The target was an AraC-type arabinose-binding/dimerisation domain-containing protein from Gammaproteobacteria.

Target sequence: MSLFQNKSDYFLKGEDQLDVFHLGPHGCDVMFSRYEADTAVNTAINAVNCKCLVVQGTLSLTIDQHRTHYQTGDWFEIPRHTEYDLHYNSDCSIIEFWFDPPR

Starting nanobody (VHH), with both chains numbered sequentially as shown: EVKLVESGGGLVQPGGSLRLSCAASGGSISLNDVGWYRQTPGKQRDLVADINSDGDTDYGDSVKGRFTISRDNTKNTVYLQMNSLKPEDTAVYYCARLDPDEDVNPYVLYAYWGQGTQVTVSS

Predicted starting complex, target first:
Amino acid sequence: MSLFQNKSDYFLKGEDQLDVFHLGPHGCDVMFSRYEADTAVNTAINAVNCKCLVVQGTLSLTIDQHRTHYQTGDWFEIPRHTEYDLHYNSDCSIIEFWFDPPR
Amino acid sequence: EVKLVESGGGLVQPGGSLRLSCAASGGSISLNDVGWYRQTPGKQRDLVADINSDGDTDYGDSVKGRFTISRDNTKNTVYLQMNSLKPEDTAVYYCARLDPDEDVNPYVLYAYWGQGTQVTVSS
């Protein structure tokens, strides 16, 4: 399992045109992702805002040198264009909401 | 390997202007998104401006209307024109080549940073 949801597999299942959450003029892609324990994302930046739900597992997010731990049932968010590190402490299942900016 | 070199920083009075350059060598950046970020001590790097390969731009709220990002693909260079500079614009400015993770999640960008150039705005 990749560090992030395999976007190709998601689209191959025929869900590529279905947005679960529409925010007026802003679209939202929803990804259902699995990560293996000890997967790490180092020094990444997102093009859009991300809001995520931990469906199962534990992970840590580091932004601006502040590490925060999240577990099953927790929400977290990563603002667009913000550097972050992620470490998945266990196998994790995540629902990720990716919010497109307006044009 | 593509290398990014920032230049054009320096000391300037409030209300002044500077033009930063981000020159790439070792490969073309014409197909890449490029961003300018800035960092003050004890804070994370903040977006200043970015430009995609099609020339579309985006700006951080604090610099809209004062800063302009542009690219010249024939020179393999991205510029940041900074006008009406304020003391709060004092920072190290970094350019970054931003590569989407096309195979997994294109919303995630991998940044390849230059060394940075200091901009100081003081009276």
């Amino acid at each position: 399992m990749s560090l992030f949801q395999n976007k190709s597999d998601y689209f191959l299942k025929g869900e590529d045109q279905l947005d679960v959450f529409h925010l007026g003029p802003h679209g939202c892609d929803v990804m259902f992702s699995r990560y293996e324990a000890d997967t790490a994302v180092n020094t990444a930046i997102n093009a859009v805002n991300c809001k995520c739900l931990v469906v199962q597992g534990t992970l840590s997010l580091t932004i601006d040198q502040h590490r925060t731990h999240y577990q099953t049932g927790d929400w977290f968010e990563i603002p667009r264009h913000t550097e972050y590190d992620l470490h998945y402490n266990s196998d994790c299942s995540i629902i990720e909401f990716w919010f497109d900016p307006p044009r | 390997e593509v290398k990014l070199v920032e230049s054009g920083g320096g000391l300037v009075q409030p209300g002044g202007s500077l033009r930063l350059s981000c020159a790439a060598s070792g490969g073309s950046i014409s197909l890449n998104d490029v961003g300018w970020y800035r960092q003050t001590p004890g804070k994370q790097r903040d977006l200043v401006a970015d430009i995609n390969s099609d020339g579309d731009t985006d700006y951080g709220d604090s610099v809209k209307g004062r800063f302009t990002i542009s690219r010249d693909n024939t020179k393999n260079t991205v510029y940041l024109q900074m006008n009406s500079l304020k003391p709060e614009d004092t920072a190290v400015y970094y350019c970054a080549r931003l590569d989407p993770d096309e195979d997994v999640n294109p919303y995630v960008l991998y940044a390849y940073w230059g060394q940075g150039t200091q901009v100081t705005v003081s009276s």

All structures and binding outcomes here were estimated by computation, and none was measured.

The first design changed valine 104 to tyrosine, proline 106 to tryptophan and alanine 111 to tyrosine, all in the binder's CDR3. Think of this combination as a large downgrade to predicted binding. Val104 and Pro106 had made no lasting contact, and Ala111 had only grazed the target's Ile45. With the three aromatics in place, the complex could not be modelled reliably. The added bulk may have disrupted the loop, but there were no trustworthy contacts to confirm it. The starting sequence remained the current lead.

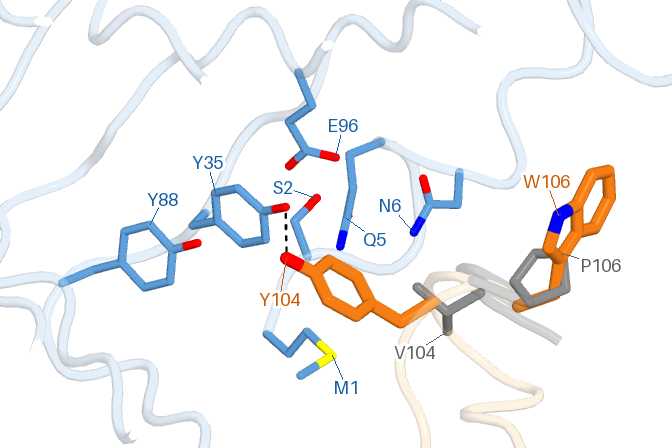
Valine 104 to tyrosine and proline 106 to tryptophan, with old side chains gray, new ones orange, and target residues including Tyr35, Tyr88 and Glu96 blue. The close-ups each come from a single predicted structure, whose polar contacts are dashed; only those that persist from model to model count as bonds in the text.

When leucine 109 to tyrosine was introduced in CDR3, the modelled complex was tighter. The leucine had formed a backbone-to-backbone hydrogen bond with the target's Ile45 and rested against its Ala47. Tyrosine kept both interactions and also lay against target Ile45 and Asn46. The binder shifted, and its framework Tyr37 gained a hydrogen bond to target His81. The broad ring probably helped by covering more of the strand to which the backbone was already bonded. This design became the current lead.

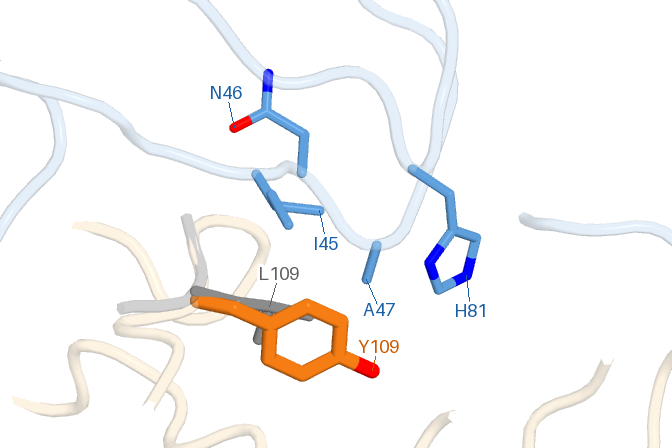
Leucine 109 to tyrosine, shown with the target's Ile45, Asn46, Ala47 and His81.

Carrying aspartate 56 to isoleucine in CDR2 and tyrosine 110 to phenylalanine in CDR3, the binder formed a predicted interaction that roughly matched that of the current lead. Isoleucine gave up the aspartate's salt bridge with target Arg103, and neither ring at position 110 engaged the target consistently. The binder's Arg45 also lost a backbone hydrogen bond to target Glu83. Both bonds appeared dispensable, but the substitutions brought no advantage and were not kept.

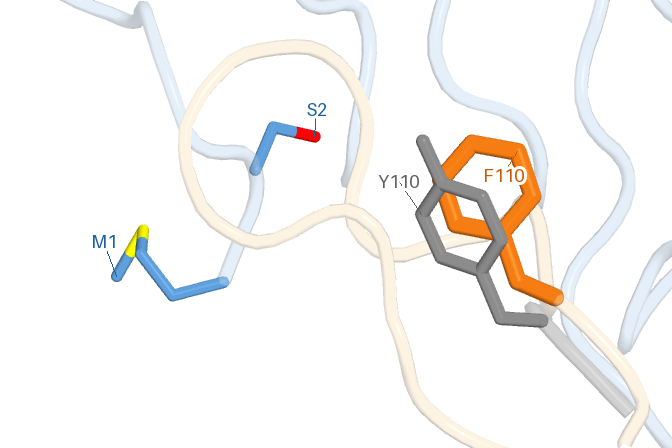
Tyrosine 110 to phenylalanine, shown with the target's Met1 and Ser2.

The next design tried leucine 98 to aspartate, tyrosine 109 to alanine and tyrosine 110 to lysine in CDR3; binding dropped sharply, per the model. Ala109 kept the backbone bond to target Ile45 but lost the ring's packing along target residues 45 to 47. Asp98 lost a faint contact with target His81, and Lys110 found no partner. The binder moved, and its Tyr107 lost a backbone bond to target Ala47. Removing the ring at 109 was a plausible cause, although the two new charges could also have contributed. The current lead stood.

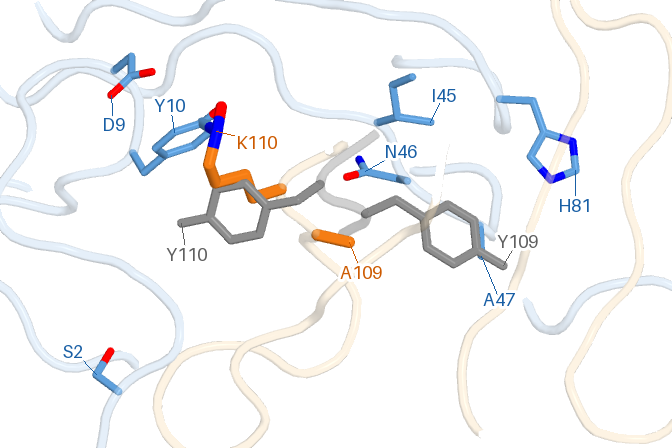
Tyrosine 109 to alanine and tyrosine 110 to lysine, with target residues including Ile45, Asn46, Ala47 and His81.

Should asparagine 52 to aspartate and aspartate 58 to glutamate in CDR2 be combined with asparagine 105 to proline in CDR3, the prediction was that recognition would deteriorate. Glu58 preserved the salt bridge with target Arg80 and added hydrogen bonding and packing with target His81. However, Pro105 lost the asparagine's contacts with target Met31 and Trp98, and Asp52 lost a light touch on target Arg103. In the shifted complex, the binder's Tyr37 no longer bonded to target His81, nor did its Tyr109 lie against target Ile45. The losses apparently outweighed the gains, and the design was set aside.

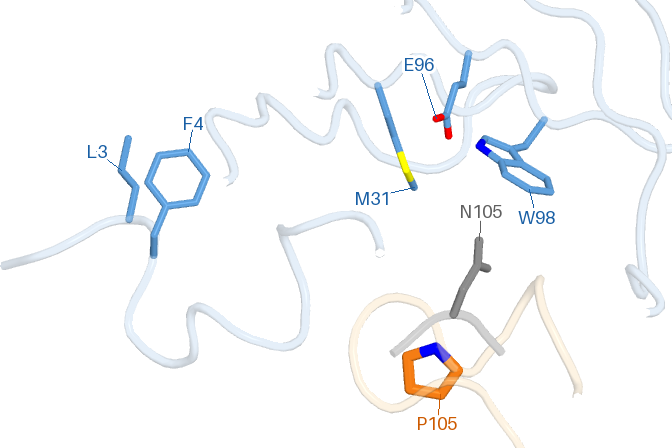
Asparagine 105 to proline, with target residues including Met31, Glu96 and Trp98.

For this binder, aspartate 50 to tryptophan in CDR2, with leucine 98 to phenylalanine and tyrosine 110 to phenylalanine in CDR3, greatly hindered predicted binding. Trp50 retained contact with target His81, both Trp50 and Phe98 reached target Ile45, and Phe110 brushed target Val41 and Asn42. Meanwhile, the binder's Tyr109 lost its packing against target Ile45 and Asn46, and its Tyr37 switched to bonding with the backbone of target His81. The new rings may have crowded out better contacts around the same isoleucine. None was carried forward.

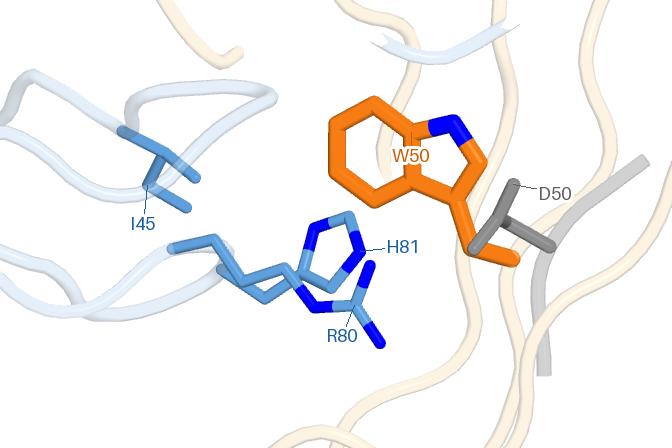
Aspartate 50 to tryptophan, shown with the target's Ile45, Arg80 and His81.

Think of aspartate 101 to asparagine, in CDR3, as a neutral substitution for predicted binding. Neither side chain had a stable contact with the target, which suggested that this charge mattered little. Elsewhere, the binder's Gln44 reached target Ile63 and its Asp50 formed a salt bridge with target Arg80, without evident benefit. The current lead kept its aspartate.

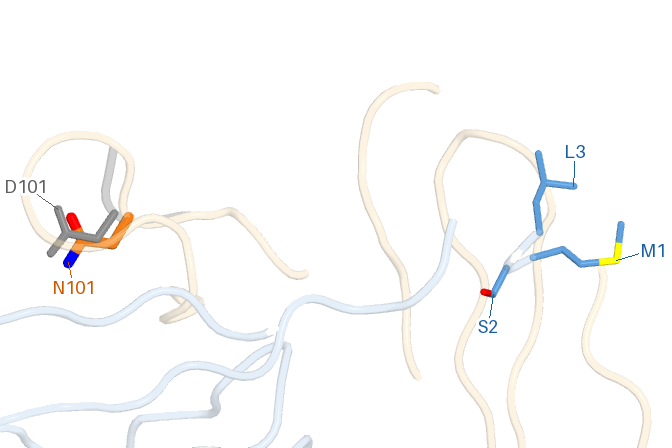
Aspartate 101 to asparagine, shown with the target's Met1, Ser2 and Leu3.

When tyrosine 107 to tryptophan and tyrosine 109 to leucine were introduced in CDR3, the computed complex was much weaker. Trp107 still sat against the target's Asp29, Met31, Val48 and Trp98 and kept the backbone bond to its Ala47, but the tyrosine's hydrogen bond to Asp29 was gone. Leu109 undid the earlier gain, losing the packing against target Ile45 and Asn46, and the bond from binder Tyr37 to target His81 disappeared too. The size of the drop hinted that Tyr107's hydroxyl mattered as well, though this was not isolated. Both tyrosines stayed.

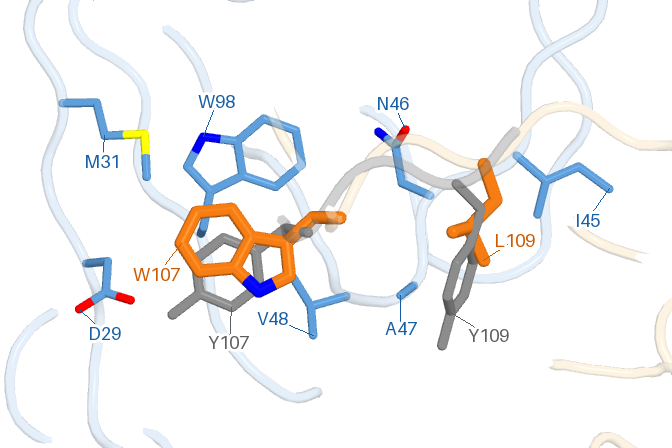
Tyrosine 107 to tryptophan and tyrosine 109 to leucine, with target residues including Asp29, Met31, Ile45, Ala47 and Trp98.

Carrying aspartate 58 to glutamate in CDR2, plus valine 104 to leucine and asparagine 105 to proline in CDR3, the binder was predicted to interact more strongly than the current lead. Glu58, one carbon longer than aspartate, held the salt bridge with target Arg80 while hydrogen bonding to target His81. Leu104 reached target Val41, where the shorter valine had made no lasting contact. Pro105 only skimmed the target's Tyr35, Glu96 and Trp98. As the binder resettled, its Pro106 met target Met31 and its Leu98 met target Ile45, while its Arg45 lost the salt bridge with target Glu83.

Glu58 and Pro105 had already appeared in a losing design, so the difference lay in adding Leu104, retaining Asn52, or both. All three substitutions entered the current lead.

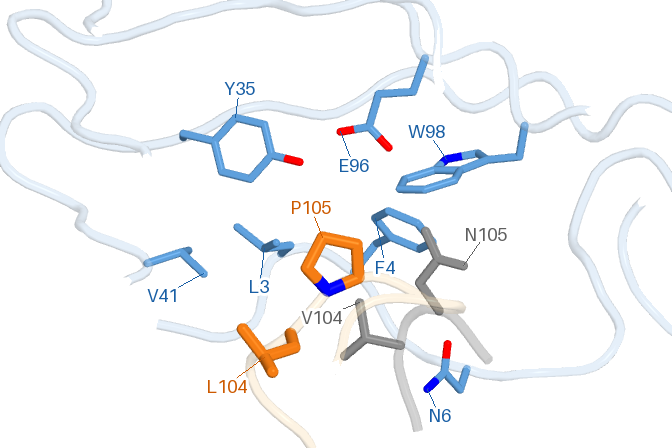
Asparagine 105 to proline and valine 104 to leucine, with target residues including Tyr35, Val41, Glu96 and Trp98.

Another design tried glutamate 58 to tyrosine in CDR2, with leucine 104 to valine and tyrosine 109 to isoleucine in CDR3; modelled binding fell steeply. The old residues had engaged the target's Arg80 and His81, its Val41, and its Ile45 and Ala47, respectively. No dependable arrangement emerged for the new ones. Removing an acidic partner while trimming two packing side chains may have weakened too many places at once, and the current lead was unchanged.

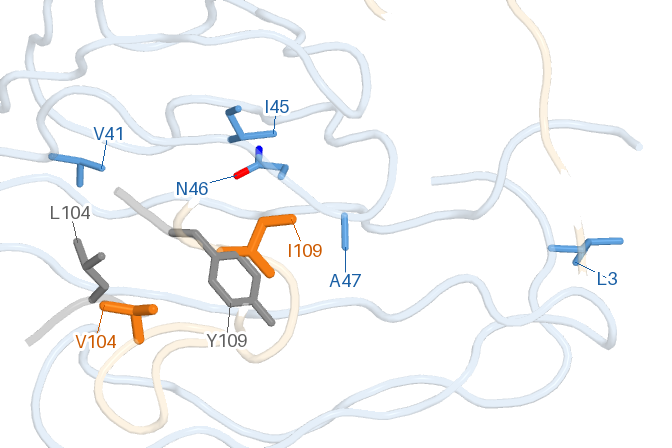
Tyrosine 109 to isoleucine and leucine 104 to valine, with target residues including Val41, Ile45, Asn46 and Ala47.

Were proline 106 to glycine, tyrosine 107 to phenylalanine and tyrosine 110 to threonine made in CDR3, recognition was expected to worsen. Gly106 lost the proline's contact with target Met31 and probably loosened the loop. Phe107 kept the backbone bond to target Ala47 and the packing against target Val48 and Trp98. Lacking a hydroxyl, it lost the hydrogen bond to target Asp29, and it also left the target's Pro101 and Pro102. Thr110, like the tyrosine before it, made only glancing contacts. The design was dropped, with positions 106 and 107 the likelier causes.

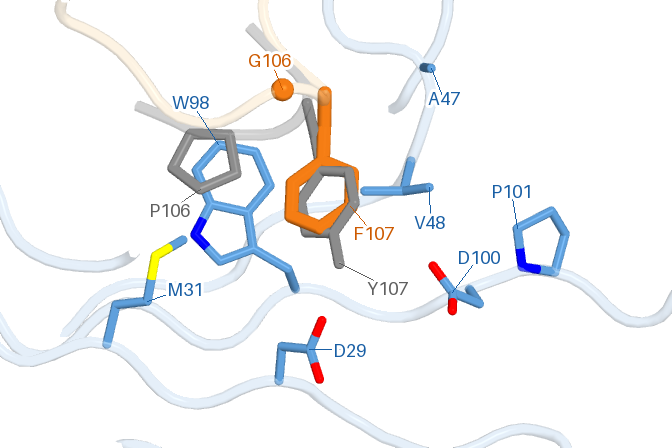
Tyrosine 107 to phenylalanine and proline 106 to glycine, with target residues including Asp29, Met31, Val48 and Trp98.

For this binder, aspartate 33 to lysine in CDR1 with tyrosine 110 to threonine in CDR3 helped predicted binding. Position 33 had no consistent target contact before or after, and Thr110 grazed the target's Asn42, Thr43 and Ala44 much as tyrosine had. The binder's Pro105 settled against target Trp98, while other packing faded, including that of binder Asp50 on target His81 and binder Leu98 on target Ile45. The contacts did not clearly explain the gain, and neither substitution could be credited alone. Both joined the current lead.

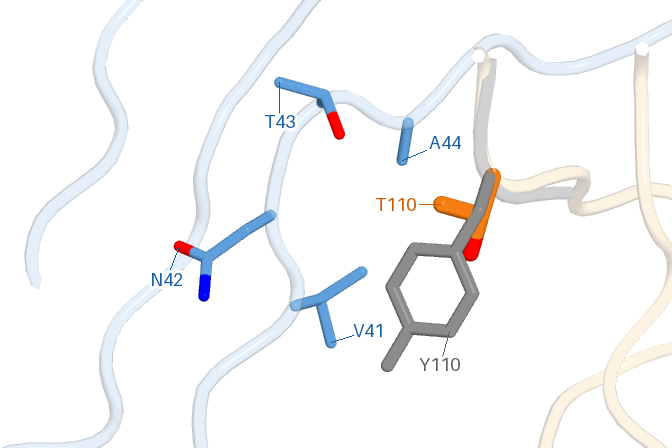
Tyrosine 110 to threonine, shown with the target's Val41, Asn42, Thr43 and Ala44.

Think of aspartate 50 to alanine in CDR2, together with proline 105 to aspartate and alanine 111 to arginine in CDR3, as a major downgrade to computed binding. Position 50 stayed in marginal contact with target His81. Asp105, however, traded packing against target Met31 and Trp98 for a place near target Glu96, where the like charges probably repelled. Arg111 reached target Val41 but lost the alanine's backbone bond to target Thr43 and its fit against target Ile45. The binder shifted, and the backbone bond between its Tyr107 and target Ala47 broke as well. Nothing was retained.

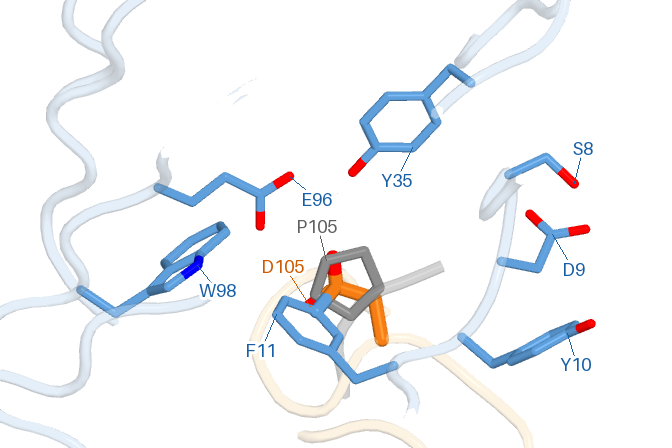
Proline 105 to aspartate, with target residues including Tyr35, Glu96 and Trp98.

When proline 105 to tyrosine and tyrosine 109 to isoleucine were introduced in CDR3, the predicted complex was far weaker. Pro105 had lain against target Met31 and Trp98, and Tyr109 had bonded through its backbone to target Ile45. The variant's placement was too uncertain to read contacts from. Both designs containing Ile109 had now ended this way, which cast suspicion on that branched side chain without isolating it. The current lead held.

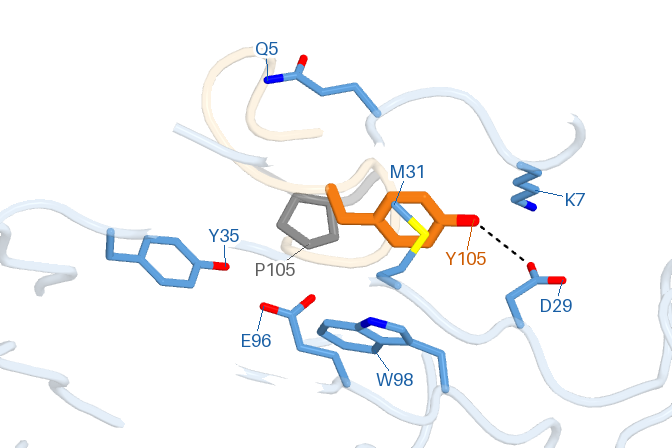
Proline 105 to tyrosine, with target residues including Asp29, Met31, Tyr35, Glu96 and Trp98.

Carrying leucine 104 to glutamine in CDR3, the binder about equalled the current lead in modelled binding. Glutamine maintained the contact with target Val41 and added one with target Tyr35, while the binder's Tyr107 came away from target Met31. Since a polar side chain served as well as a hydrophobic one, reaching Val41 may have mattered more than polarity. Leucine was kept.

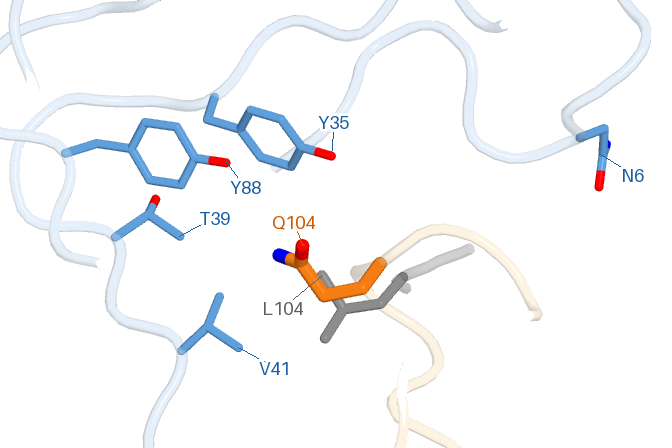
Leucine 104 to glutamine, with target residues including Tyr35, Thr39 and Val41.

The next design tried leucine 104 to phenylalanine, proline 105 to tyrosine and tyrosine 109 to histidine in CDR3; predicted binding dropped heavily. Phe104 extended from target Val41 to target Tyr35 and Thr39. Tyr105 still covered target Met31 and Trp98 and added a hydrogen bond to target Asp29, and His109 kept the backbone bond to target Ile45. Yet the binder's Pro106 and Tyr107 both lost contact with target Met31. Tyr105 may have displaced its neighbours, though the contacts only partly explained so large a loss. The design was discarded.

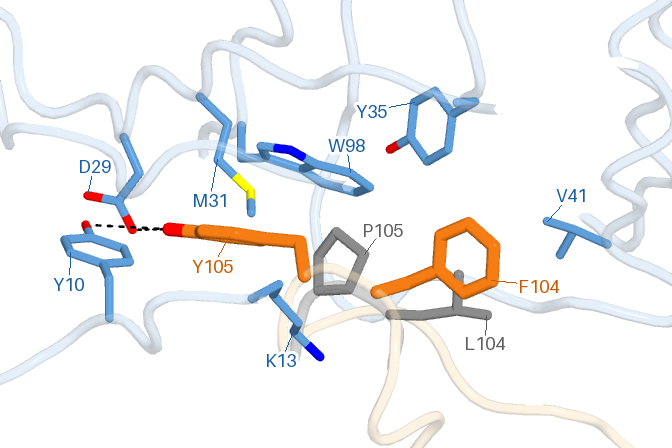
Proline 105 to tyrosine and leucine 104 to phenylalanine, with target residues including Asp29, Met31, Tyr35, Val41 and Trp98.

Should valine 108 to proline be made in CDR3, recognition was predicted to deteriorate severely. Valine had rested against target Trp98, and the proline variant gave no credible bound structure. Position 108 lay between the binder's Tyr107 and Tyr109, both bonded to the target through their backbones. Proline restricts backbone angles and lacks an amide hydrogen, so it plausibly distorted this strand-like stretch. Valine stayed.

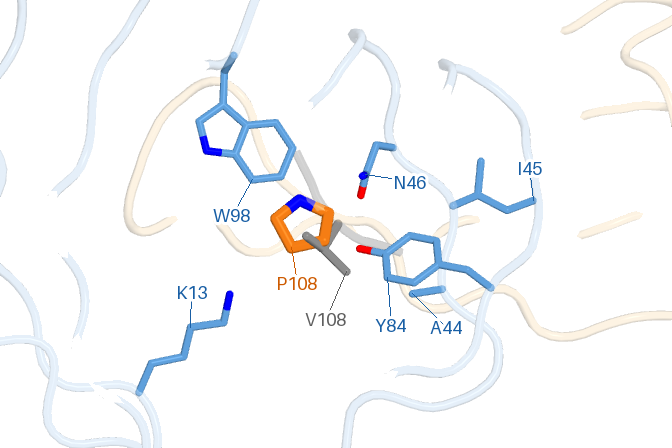
Valine 108 to proline, with target residues including Ala44, Ile45, Asn46 and Trp98.

For this binder, aspartate 50 to threonine in CDR2 was binding-neutral in the model. Both side chains only brushed target His81, and the binder's Tyr107 lost its contact with target Met31 at no apparent cost. The negative charge at 50 seemed unnecessary, but threonine offered no gain and was not adopted.

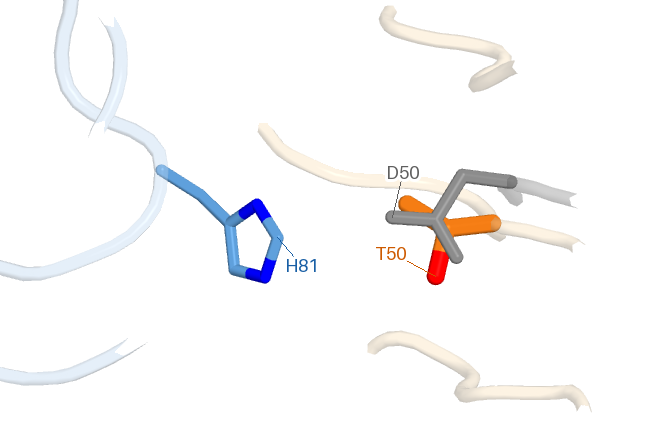
Aspartate 50 to threonine, shown with the target's His81.

The best design overall combined aspartate 33 to lysine, aspartate 58 to glutamate, valine 104 to leucine, asparagine 105 to proline, leucine 109 to tyrosine and tyrosine 110 to threonine. It was predicted to bind far better than the starting nanobody, and its interface was modelled with confidence.

Final sequence: EVKLVESGGGLVQPGGSLRLSCAASGGSISLNKVGWYRQTPGKQRDLVADINSDGDTEYGDSVKGRFTISRDNTKNTVYLQMNSLKPEDTAVYYCARLDPDEDLPPYVYTAYWGQGTQVTVSS

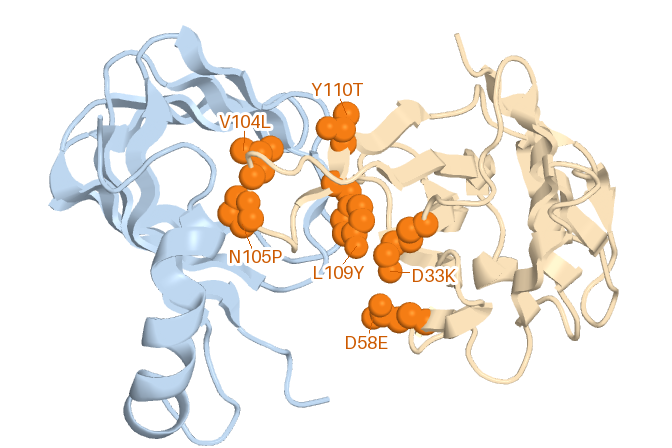
The whole final complex, with the target pale blue, the binder pale orange and the side chains that differ from the start as orange spheres.

Against this target, the predictions favored a CDR3 that ran along the Ile45 strand, with binder positions 107, 109 and 111 bonded to the backbones of target Ala47, Ile45 and Thr43. Tyrosine was preferred at 109, the only gain traced to a single substitution, although its extra packing did not persist in the final complex. Tyrosine also suited 107, where it could bond to target Asp29 while covering target Met31, Val48 and Trp98. Compact nonpolar residues fitted around these, with Pro105, Pro106 and Val108 over the target's Met31 and Trp98 patch and Ala111 against its Ile45. At 104, either leucine or glutamine reached target Val41.

Outside CDR3, the favored designs kept an acidic side chain at 58 for target Arg80, with glutamate also reaching target His81. They retained framework Tyr37, Leu47 and Trp113 around the target's Ile45 and His81, and Arg45 opposite its Glu83. Lys33 and Thr110 were favored as a pair, for no clear structural reason.

The predictions argued most directly against proline at 108. Less certainly, because the substitutions came in groups, they disfavored replacing Tyr107 or Tyr109, putting a negative charge near target Glu96, and adding bulk at binder positions 50, 98, 105, 106 or 111. Where those larger side chains made new contacts, established ones were lost and predicted binding fell.